# Reading a nanobody interface on a tRNA deaminase, one variant at a time

Target, tRNA(adenine(34)) deaminase from Stappiaceae: MRALQHIDHHTFMSAALQEAEQAGFAGDLPIGAVVICDGEIVGRGRNRIRSRSDKLRHAEVEALETSRHVRASRHKDCVLYTTTEPCVMCLGTIIMADVRHVFFGLPDPARGGSDMMALVPYAADQIHTYEGGILARDSEQLWRRFEQRLP

Starting nanobody (VHH): QVQLVESGGGSVQPGESLRLSCQASGRIYRIYFMAWYRQAPGKQRELVARIDLGGGASYGDSAWGRFTISRDNTRNTVYLQMTSLNVEDTAVYYCNGLIWSSSPYSTLAMYWGRGTQVTVSS

The target is an enzyme that edits adenine 34, in the anticodon of tRNA. The nanobody sits against a helical stretch running from the target's S114 to D125, a strand at T129 to G132, and loops that include P107, P109 and I127. In the starting model, CDR1 and CDR2 cover the helices. CDR3 lies along the strand, where the binder's L108 and M110 form backbone-to-backbone hydrogen bonds with the target's G132 and Y130.

Everything here is computed, not measured: a structure prediction model supplies the poses, and its score for the interface, not a lab assay, decides how each variant fares. Each variant is compared with the template, the best design so far.

## Y32F + F33K

What happens when two neighbouring CDR1 aromatics change together? In the template, the binder's Y32 packs against the target's S114 and A118, while F33 rests on M117 and A124. Y32F removes only a hydroxyl; F33K swaps an aromatic ring for a charged chain.

Result: the modelled interaction gets much weaker, and the template stays. The model no longer places the binder with confidence, so there are no new contacts to read. A likely factor is lysine's charge facing the nonpolar M117 and A124, though the pair was tested together.

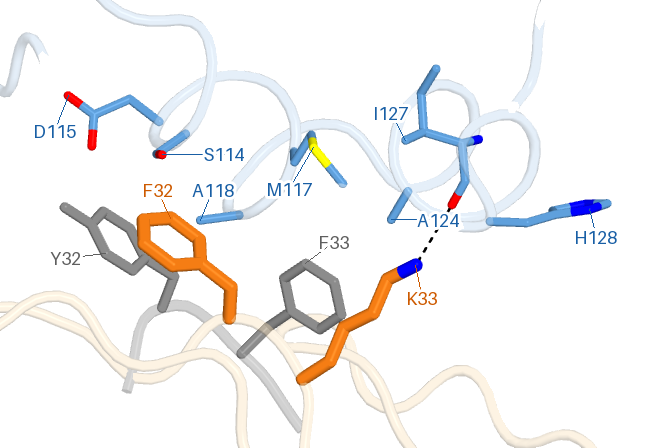
Close-up of Y32F and F33K near the target's S114, A118, M117 and A124, with the old side chains gray, the new ones orange and the target's residues blue. In every panel, a dashed line is a polar contact in that particular model; the text goes by what most predictions agree on, which may be fewer bonds.

## A109I + M110W

Can CDR3 carry more bulk beside the target's strand? The binder's A109 packs on E131. Its neighbour M110 fills a spot by I127, H128 and Y130, and also pairs with Y130 through the backbone. Both substitutions enlarge the side chain.

Result: a large predicted loss, so the template is unchanged. The pose is too uncertain to show what replaced the old contacts. Perhaps there is little spare room here, but the test cannot say which residue matters more.

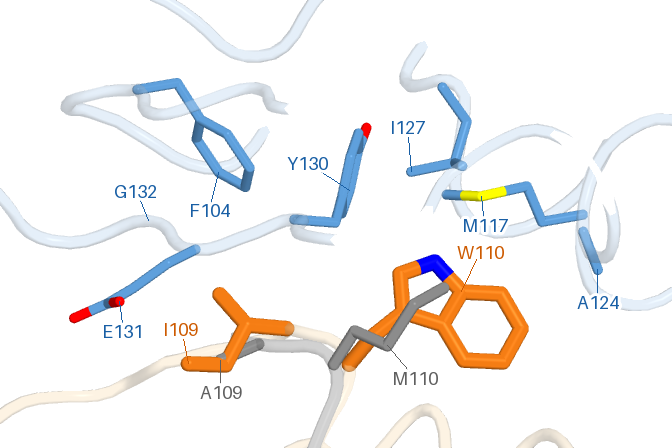
Close-up of M110W and A109I, laid onto the earlier design's pose, with the target's I127, Y130 and E131.

## D52Y + S58P

Do two CDR2 positions at the edge of the contact have room for something new? The binder's D52 only grazes the target's A118 and L119, and S58 just reaches P121. D52Y brings in a large aromatic, S58P a rigid ring.

Result: predicted binding is far weaker, and the template holds. With no reliable pose, the cause stays open; the slight original contacts do not explain so large a drop.

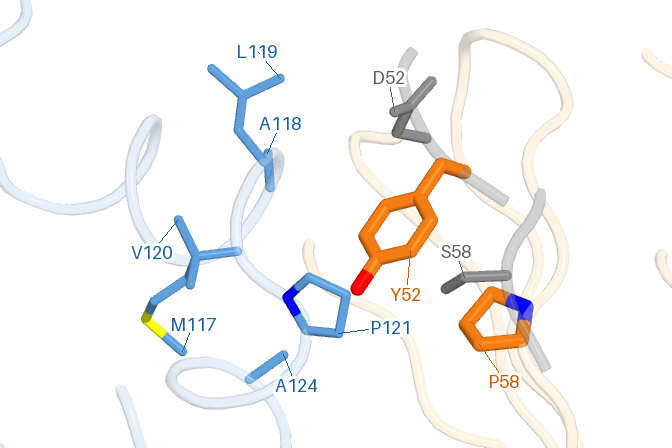
Close-up of D52Y and S58P near the target's A118, L119 and P121.

## L98Y + M110L

How specific are two greasy CDR3 side chains? The binder's L98 packs on S114, M117 and Y130 of the target, and M110 covers I127, H128 and Y130. L98Y adds a ring and a hydroxyl, while M110L keeps a nonpolar chain of a different shape.

Result: the modelled interaction weakens greatly, and neither substitution is kept. The binding pose is again unreliable. Tyrosine's extra size and polarity may suit L98's place poorly, but the milder M110L could also contribute.

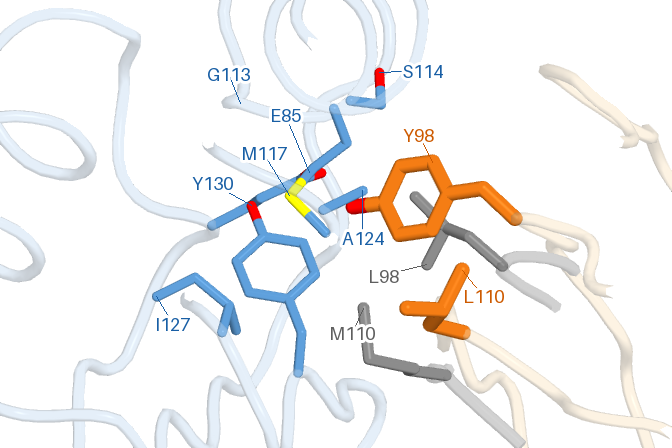
Close-up of L98Y and M110L with the target's S114, M117, I127 and Y130.

## Y32R + M110P

What if CDR1 gains a charge while CDR3 gains a proline? The binder's Y32 still lies on the target's S114 and A118, and M110 still holds Y130 through both side chain and backbone.

Result: a large predicted loss; the template remains in place. No dependable new contacts emerge. Proline lacks the backbone N–H of other residues, so it may disturb the pairing along the strand, though Y32R is an equally open suspect.

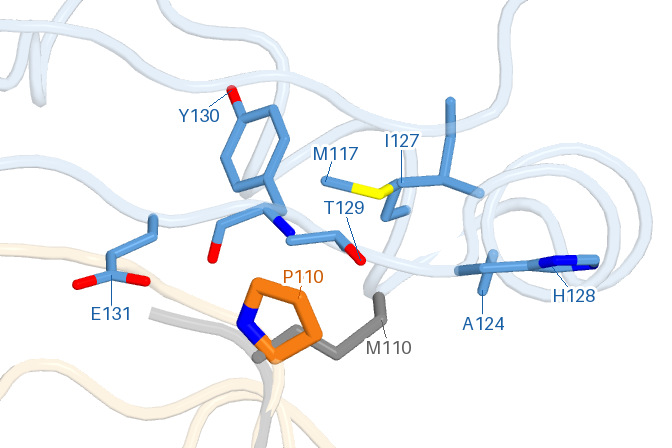
Close-up of M110P, laid onto the earlier design's pose, with the target's I127, H128 and Y130.

## Y32H + F33T

Would smaller, more polar side chains serve in CDR1? Y32H keeps an aromatic ring but changes its chemistry. F33T gives up the ring that covers the target's M117 and A124.

Result: predicted binding is weaker, and the template carries on. The model does not settle on a trustworthy pose. The loss of nonpolar surface at F33 is a plausible reason, not an isolated one.

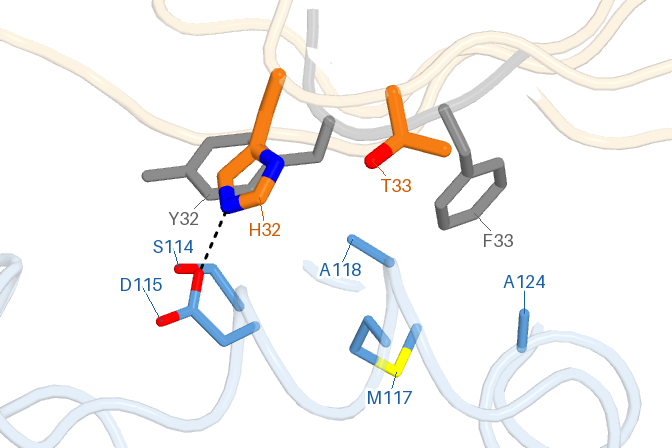
Close-up of Y32H and F33T near the target's S114, M117, A118 and A124.

## L53F + T107I

Can residues with almost no contact still matter? The binder's L53, in CDR2, has no lasting contact with the target, and T107, in CDR3, only brushes G132. Both substitutions give larger nonpolar side chains.

Result: a predicted gain, and this variant becomes the template. Yet the contacts hardly move: F53 still has no lasting partner, and I107 still only brushes G132. The listed contacts therefore do not explain the improvement.

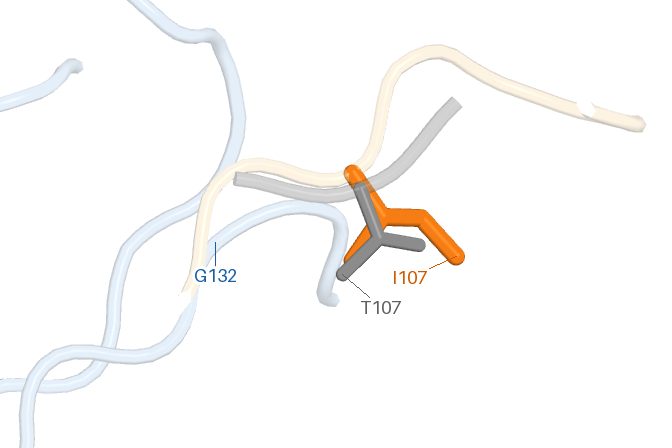
Close-up of T107I beside the target's G132.

## D52N + S58K

With F53 and I107 in place, what does a change of charge do in CDR2? The binder's D52 grazes the target's A118 and S58 grazes P121. D52N removes a negative charge; S58K adds a positive one and a longer chain.

Result: the modelled interaction gets weaker, so both substitutions are dropped. Locally, contact increases: N52 hydrogen-bonds to the backbone of A118 and K58 packs on P121. Meanwhile the binder's R50 loses its own hydrogen bond to A118's backbone and its packing on P121, picking up A124 instead. The new contacts may come at R50's expense.

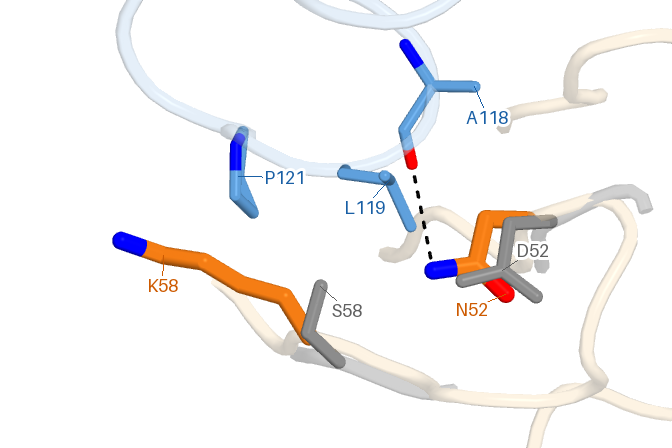
Close-up of D52N and S58K near the target's A118, L119 and P121.

## S58M + L98Q

Does S58 prefer a nonpolar chain, and can L98 turn polar? S58M lengthens the residue near the target's P121. L98Q puts an amide where leucine meets S114, M117 and Y130.

Result: predicted binding drops sharply, leaving the template as it was. The pose is not reliable enough to trace contacts. A polar glutamine probably fits poorly against M117, but S58M changed too.

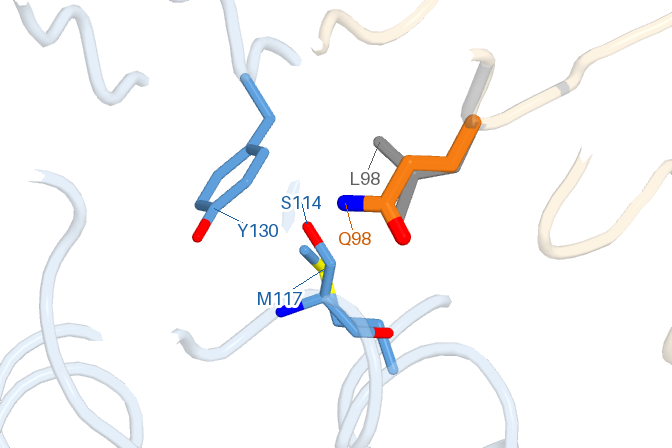
Close-up of L98Q, laid onto the earlier design's pose, with the target's S114, M117 and Y130.

## F33M + L98F

Can two nonpolar residues trade shapes? F33M replaces a ring with a flexible chain over the target's M117 and A124. L98F does the reverse beside S114, M117 and Y130.

Result: another large predicted loss, with nothing carried forward. Confidence in the pose is lost. Both positions stay nonpolar, so greasiness alone seems not to be enough; size and shape may count as well.

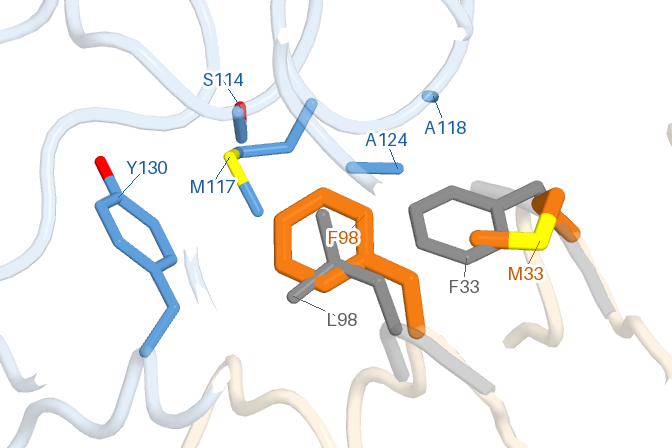
Close-up of L98F and F33M with the target's S114, M117, A124 and Y130.

## L98W + L108K

What about a still larger ring at L98, with a charge further along CDR3? The binder's L108 packs on the target's F104 and P107 and pairs with G132 through its backbone. L108K would set a charged chain in that nonpolar spot.

Result: the modelled interaction is far weaker, and the template stands. No firm pose remains. Lysine's charge near F104 and P107 is a reasonable suspect, as is tryptophan's bulk.

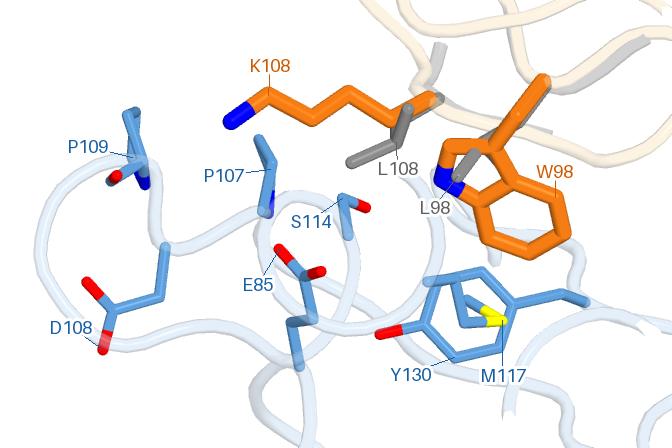
Close-up of L108K and L98W, laid onto the earlier design's pose, with the target's P107, S114, M117 and Y130.

## D52N + G54L

D52N returns with a different partner: what does it do beside G54L? The binder's D52 grazes the target's A118, and G54 has no lasting contact. G54L gives CDR2 a nonpolar side chain where there was none.

Result: predicted binding is stronger, and both substitutions join the template. N52 hydrogen-bonds to A118's backbone, L54 packs on L119, and F53 now reaches A118. R50 forms a salt bridge with D125, while Y37 loses its hydrogen bond to that residue. Extra nonpolar cover over A118 and L119 probably helps, but the two substitutions share the credit.

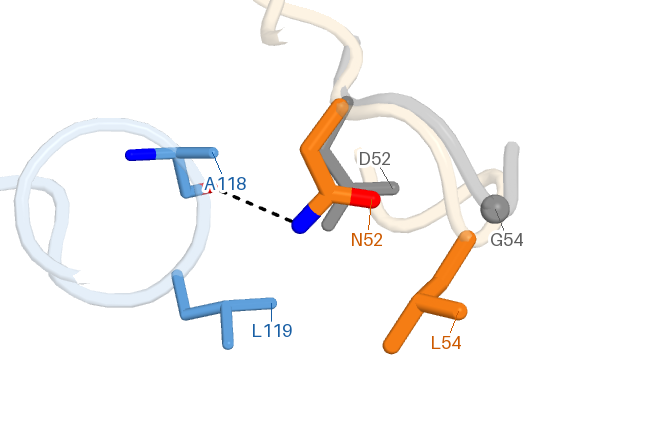
Close-up of D52N and G54L with the target's A118 and L119.

## Y32W + L108Y

Are larger aromatics welcome at Y32 and L108? In the new template, the binder's Y32 touches the target's S114, D115 and A118, while L108 keeps its place by F104 and P107.

Result: a steep predicted loss, so the template does not change. The model gives no secure pose. Added bulk is a likely problem, though it cannot be assigned to one position.

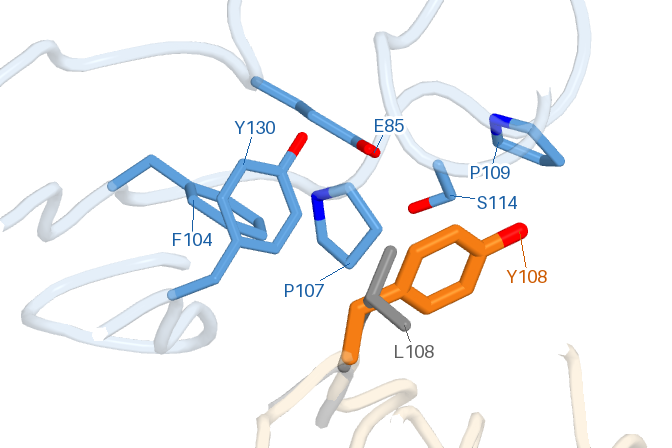
Close-up of L108Y near the target's F104, P107 and Y130.

## R30L + N52E

How much do charge and polarity matter on this side? The binder's R30 forms a salt bridge with the target's D115, and N52 hydrogen-bonds to A118's backbone. R30L removes a positive charge; N52E adds a negative one.

Result: the modelled interaction becomes much weaker, and the template is kept. The pose is no longer dependable. Leucine cannot form the salt bridge with D115, which may account for part of the loss.

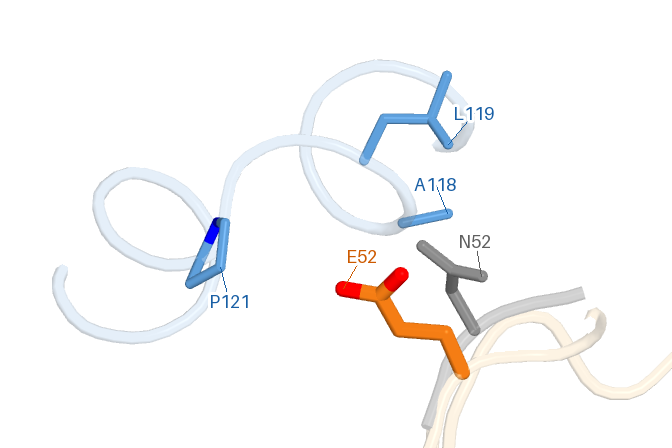
Close-up of N52E with the target's A118, L119 and P121.

## F53K + L98Y

Can F53 be exchanged for a charge, and does tyrosine fare differently at L98 in this template? The binder's F53 now packs on the target's A118 and L119; L98 rests on S114 and M117.

Result: predicted binding falls a long way, and neither substitution stays. The contacts cannot be read with confidence. Lysine would be a poor match for nonpolar A118 and L119, but L98Y may weigh just as much.

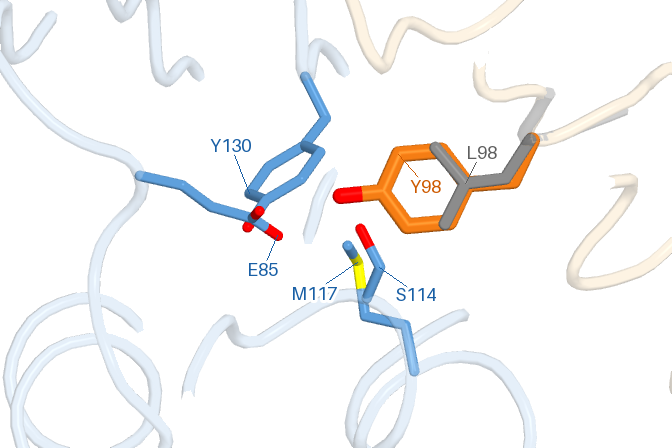
Close-up of L98Y, laid onto the earlier design's pose, with the target's S114, M117 and Y130.

## G55D + L108I

What does a subtle reshaping of L108 do, paired with a new charge in CDR2? L108I keeps the same size and greasiness but moves the branch point. The binder's G55 has no lasting target contact.

Result: a predicted gain, making this the new template. I108 keeps F104, P107 and the backbone pairing with G132, and adds Y130. L98 also regains Y130, and Y105 hydrogen-bonds to G133's backbone, while W100 gives up P107. D55 still touches nothing lasting. The fuller CDR3 contact may explain the gain, though D55's part is unknown.

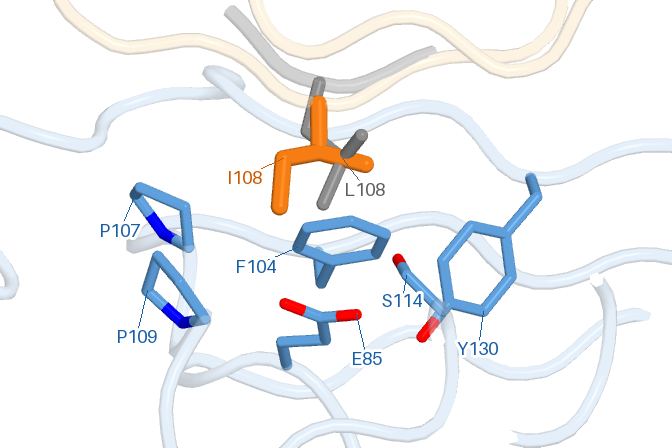
Close-up of L108I with the target's F104, P107 and Y130.

## Y32I + R50K

Can Y32 lose its ring, and can lysine stand in for R50? The binder's Y32 covers the target's S114, D115 and A118. R50 packs on A124 and forms a salt bridge with D125; R50K retains the positive charge.

Result: the modelled interaction weakens severely, and the template is retained. No clear pose survives. Since lysine keeps the charge, charge alone may not be enough at R50, unless Y32I causes the loss.

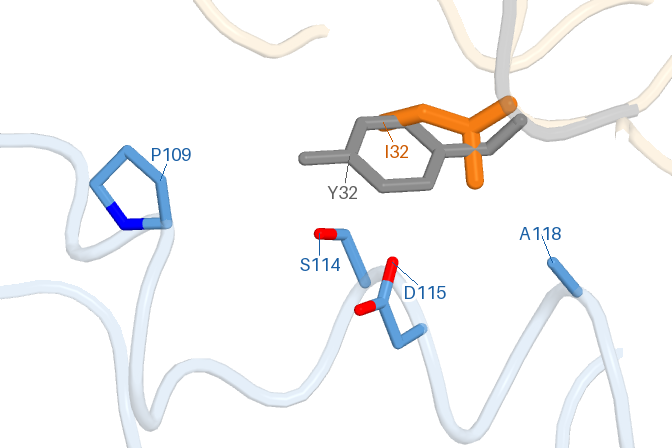
Close-up of Y32I with the target's S114, D115 and A118.

## Y29D + Y105I

Are two outer tyrosines needed? The binder's Y29 has no lasting contact. Y105 hydrogen-bonds to the backbone of the target's G133 and packs on A136.

Result: predicted binding is about the same, so the template stays. I105 only skims R137, while the neighbouring S106 picks up P107. That new contact may offset what Y105 gave up.

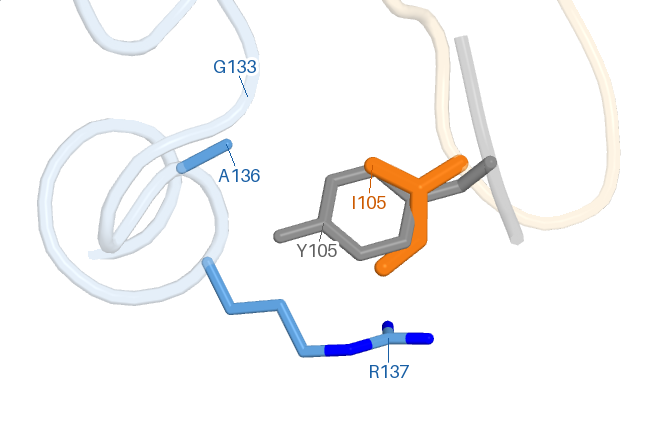
Close-up of Y105I with the target's G133, A136 and R137.

## The final design

The best design carries L53F, T107I, D52N, G54L, G55D and L108I, and its predicted binding is far stronger than the starting nanobody's.

Final nanobody: QVQLVESGGGSVQPGESLRLSCQASGRIYRIYFMAWYRQAPGKQRELVARINFLDGASYGDSAWGRFTISRDNTRNTVYLQMTSLNVEDTAVYYCNGLIWSSSPYSIIAMYWGRGTQVTVSS

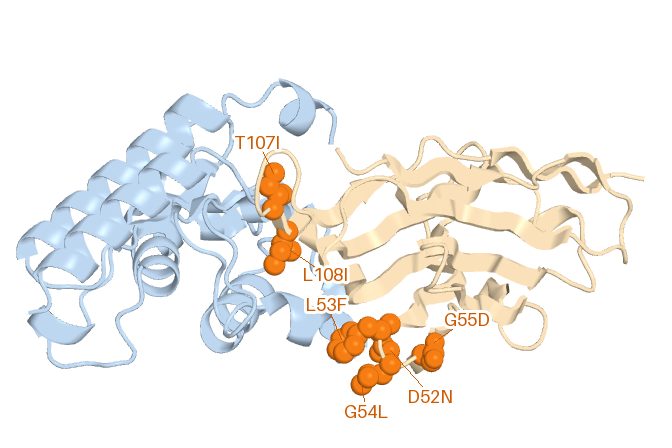
The whole final complex, with the target pale blue, the binder pale orange and the side chains that differ from the start shown as orange spheres.

## What this target wants from a binder

The predictions favor a nonpolar core with charged residues around it. On the binder, F33 covers the target's M117 and A124, and L98 sits by S114, M117 and Y130. Every replacement tried at either position weakened the prediction, including other nonpolar residues. Y32 looks similarly demanding: phenylalanine, arginine, histidine, tryptophan and isoleucine all came with losses. Each was tested alongside another substitution, so these are strong hints, not proof.

In CDR2, the predictions favor nonpolar side chains at 53 and 54 over A118 and L119, with asparagine at 52 reaching A118's backbone. Asparagine's benefit depends on its company, since it came with a loss beside S58K and a gain beside G54L. Serine at 58 is best left alone on present evidence.

Along the strand, position 108 favors a compact, branched nonpolar residue; lysine and tyrosine accompanied losses. M110 is best kept, and proline there is a particular risk to backbone pairing. Arginines at 30 and 50 suit the acidic D115 and D125. Y105 seems more negotiable.

Above all, the predictions advise against putting charge into the nonpolar patches or forcing larger rings into L98's place.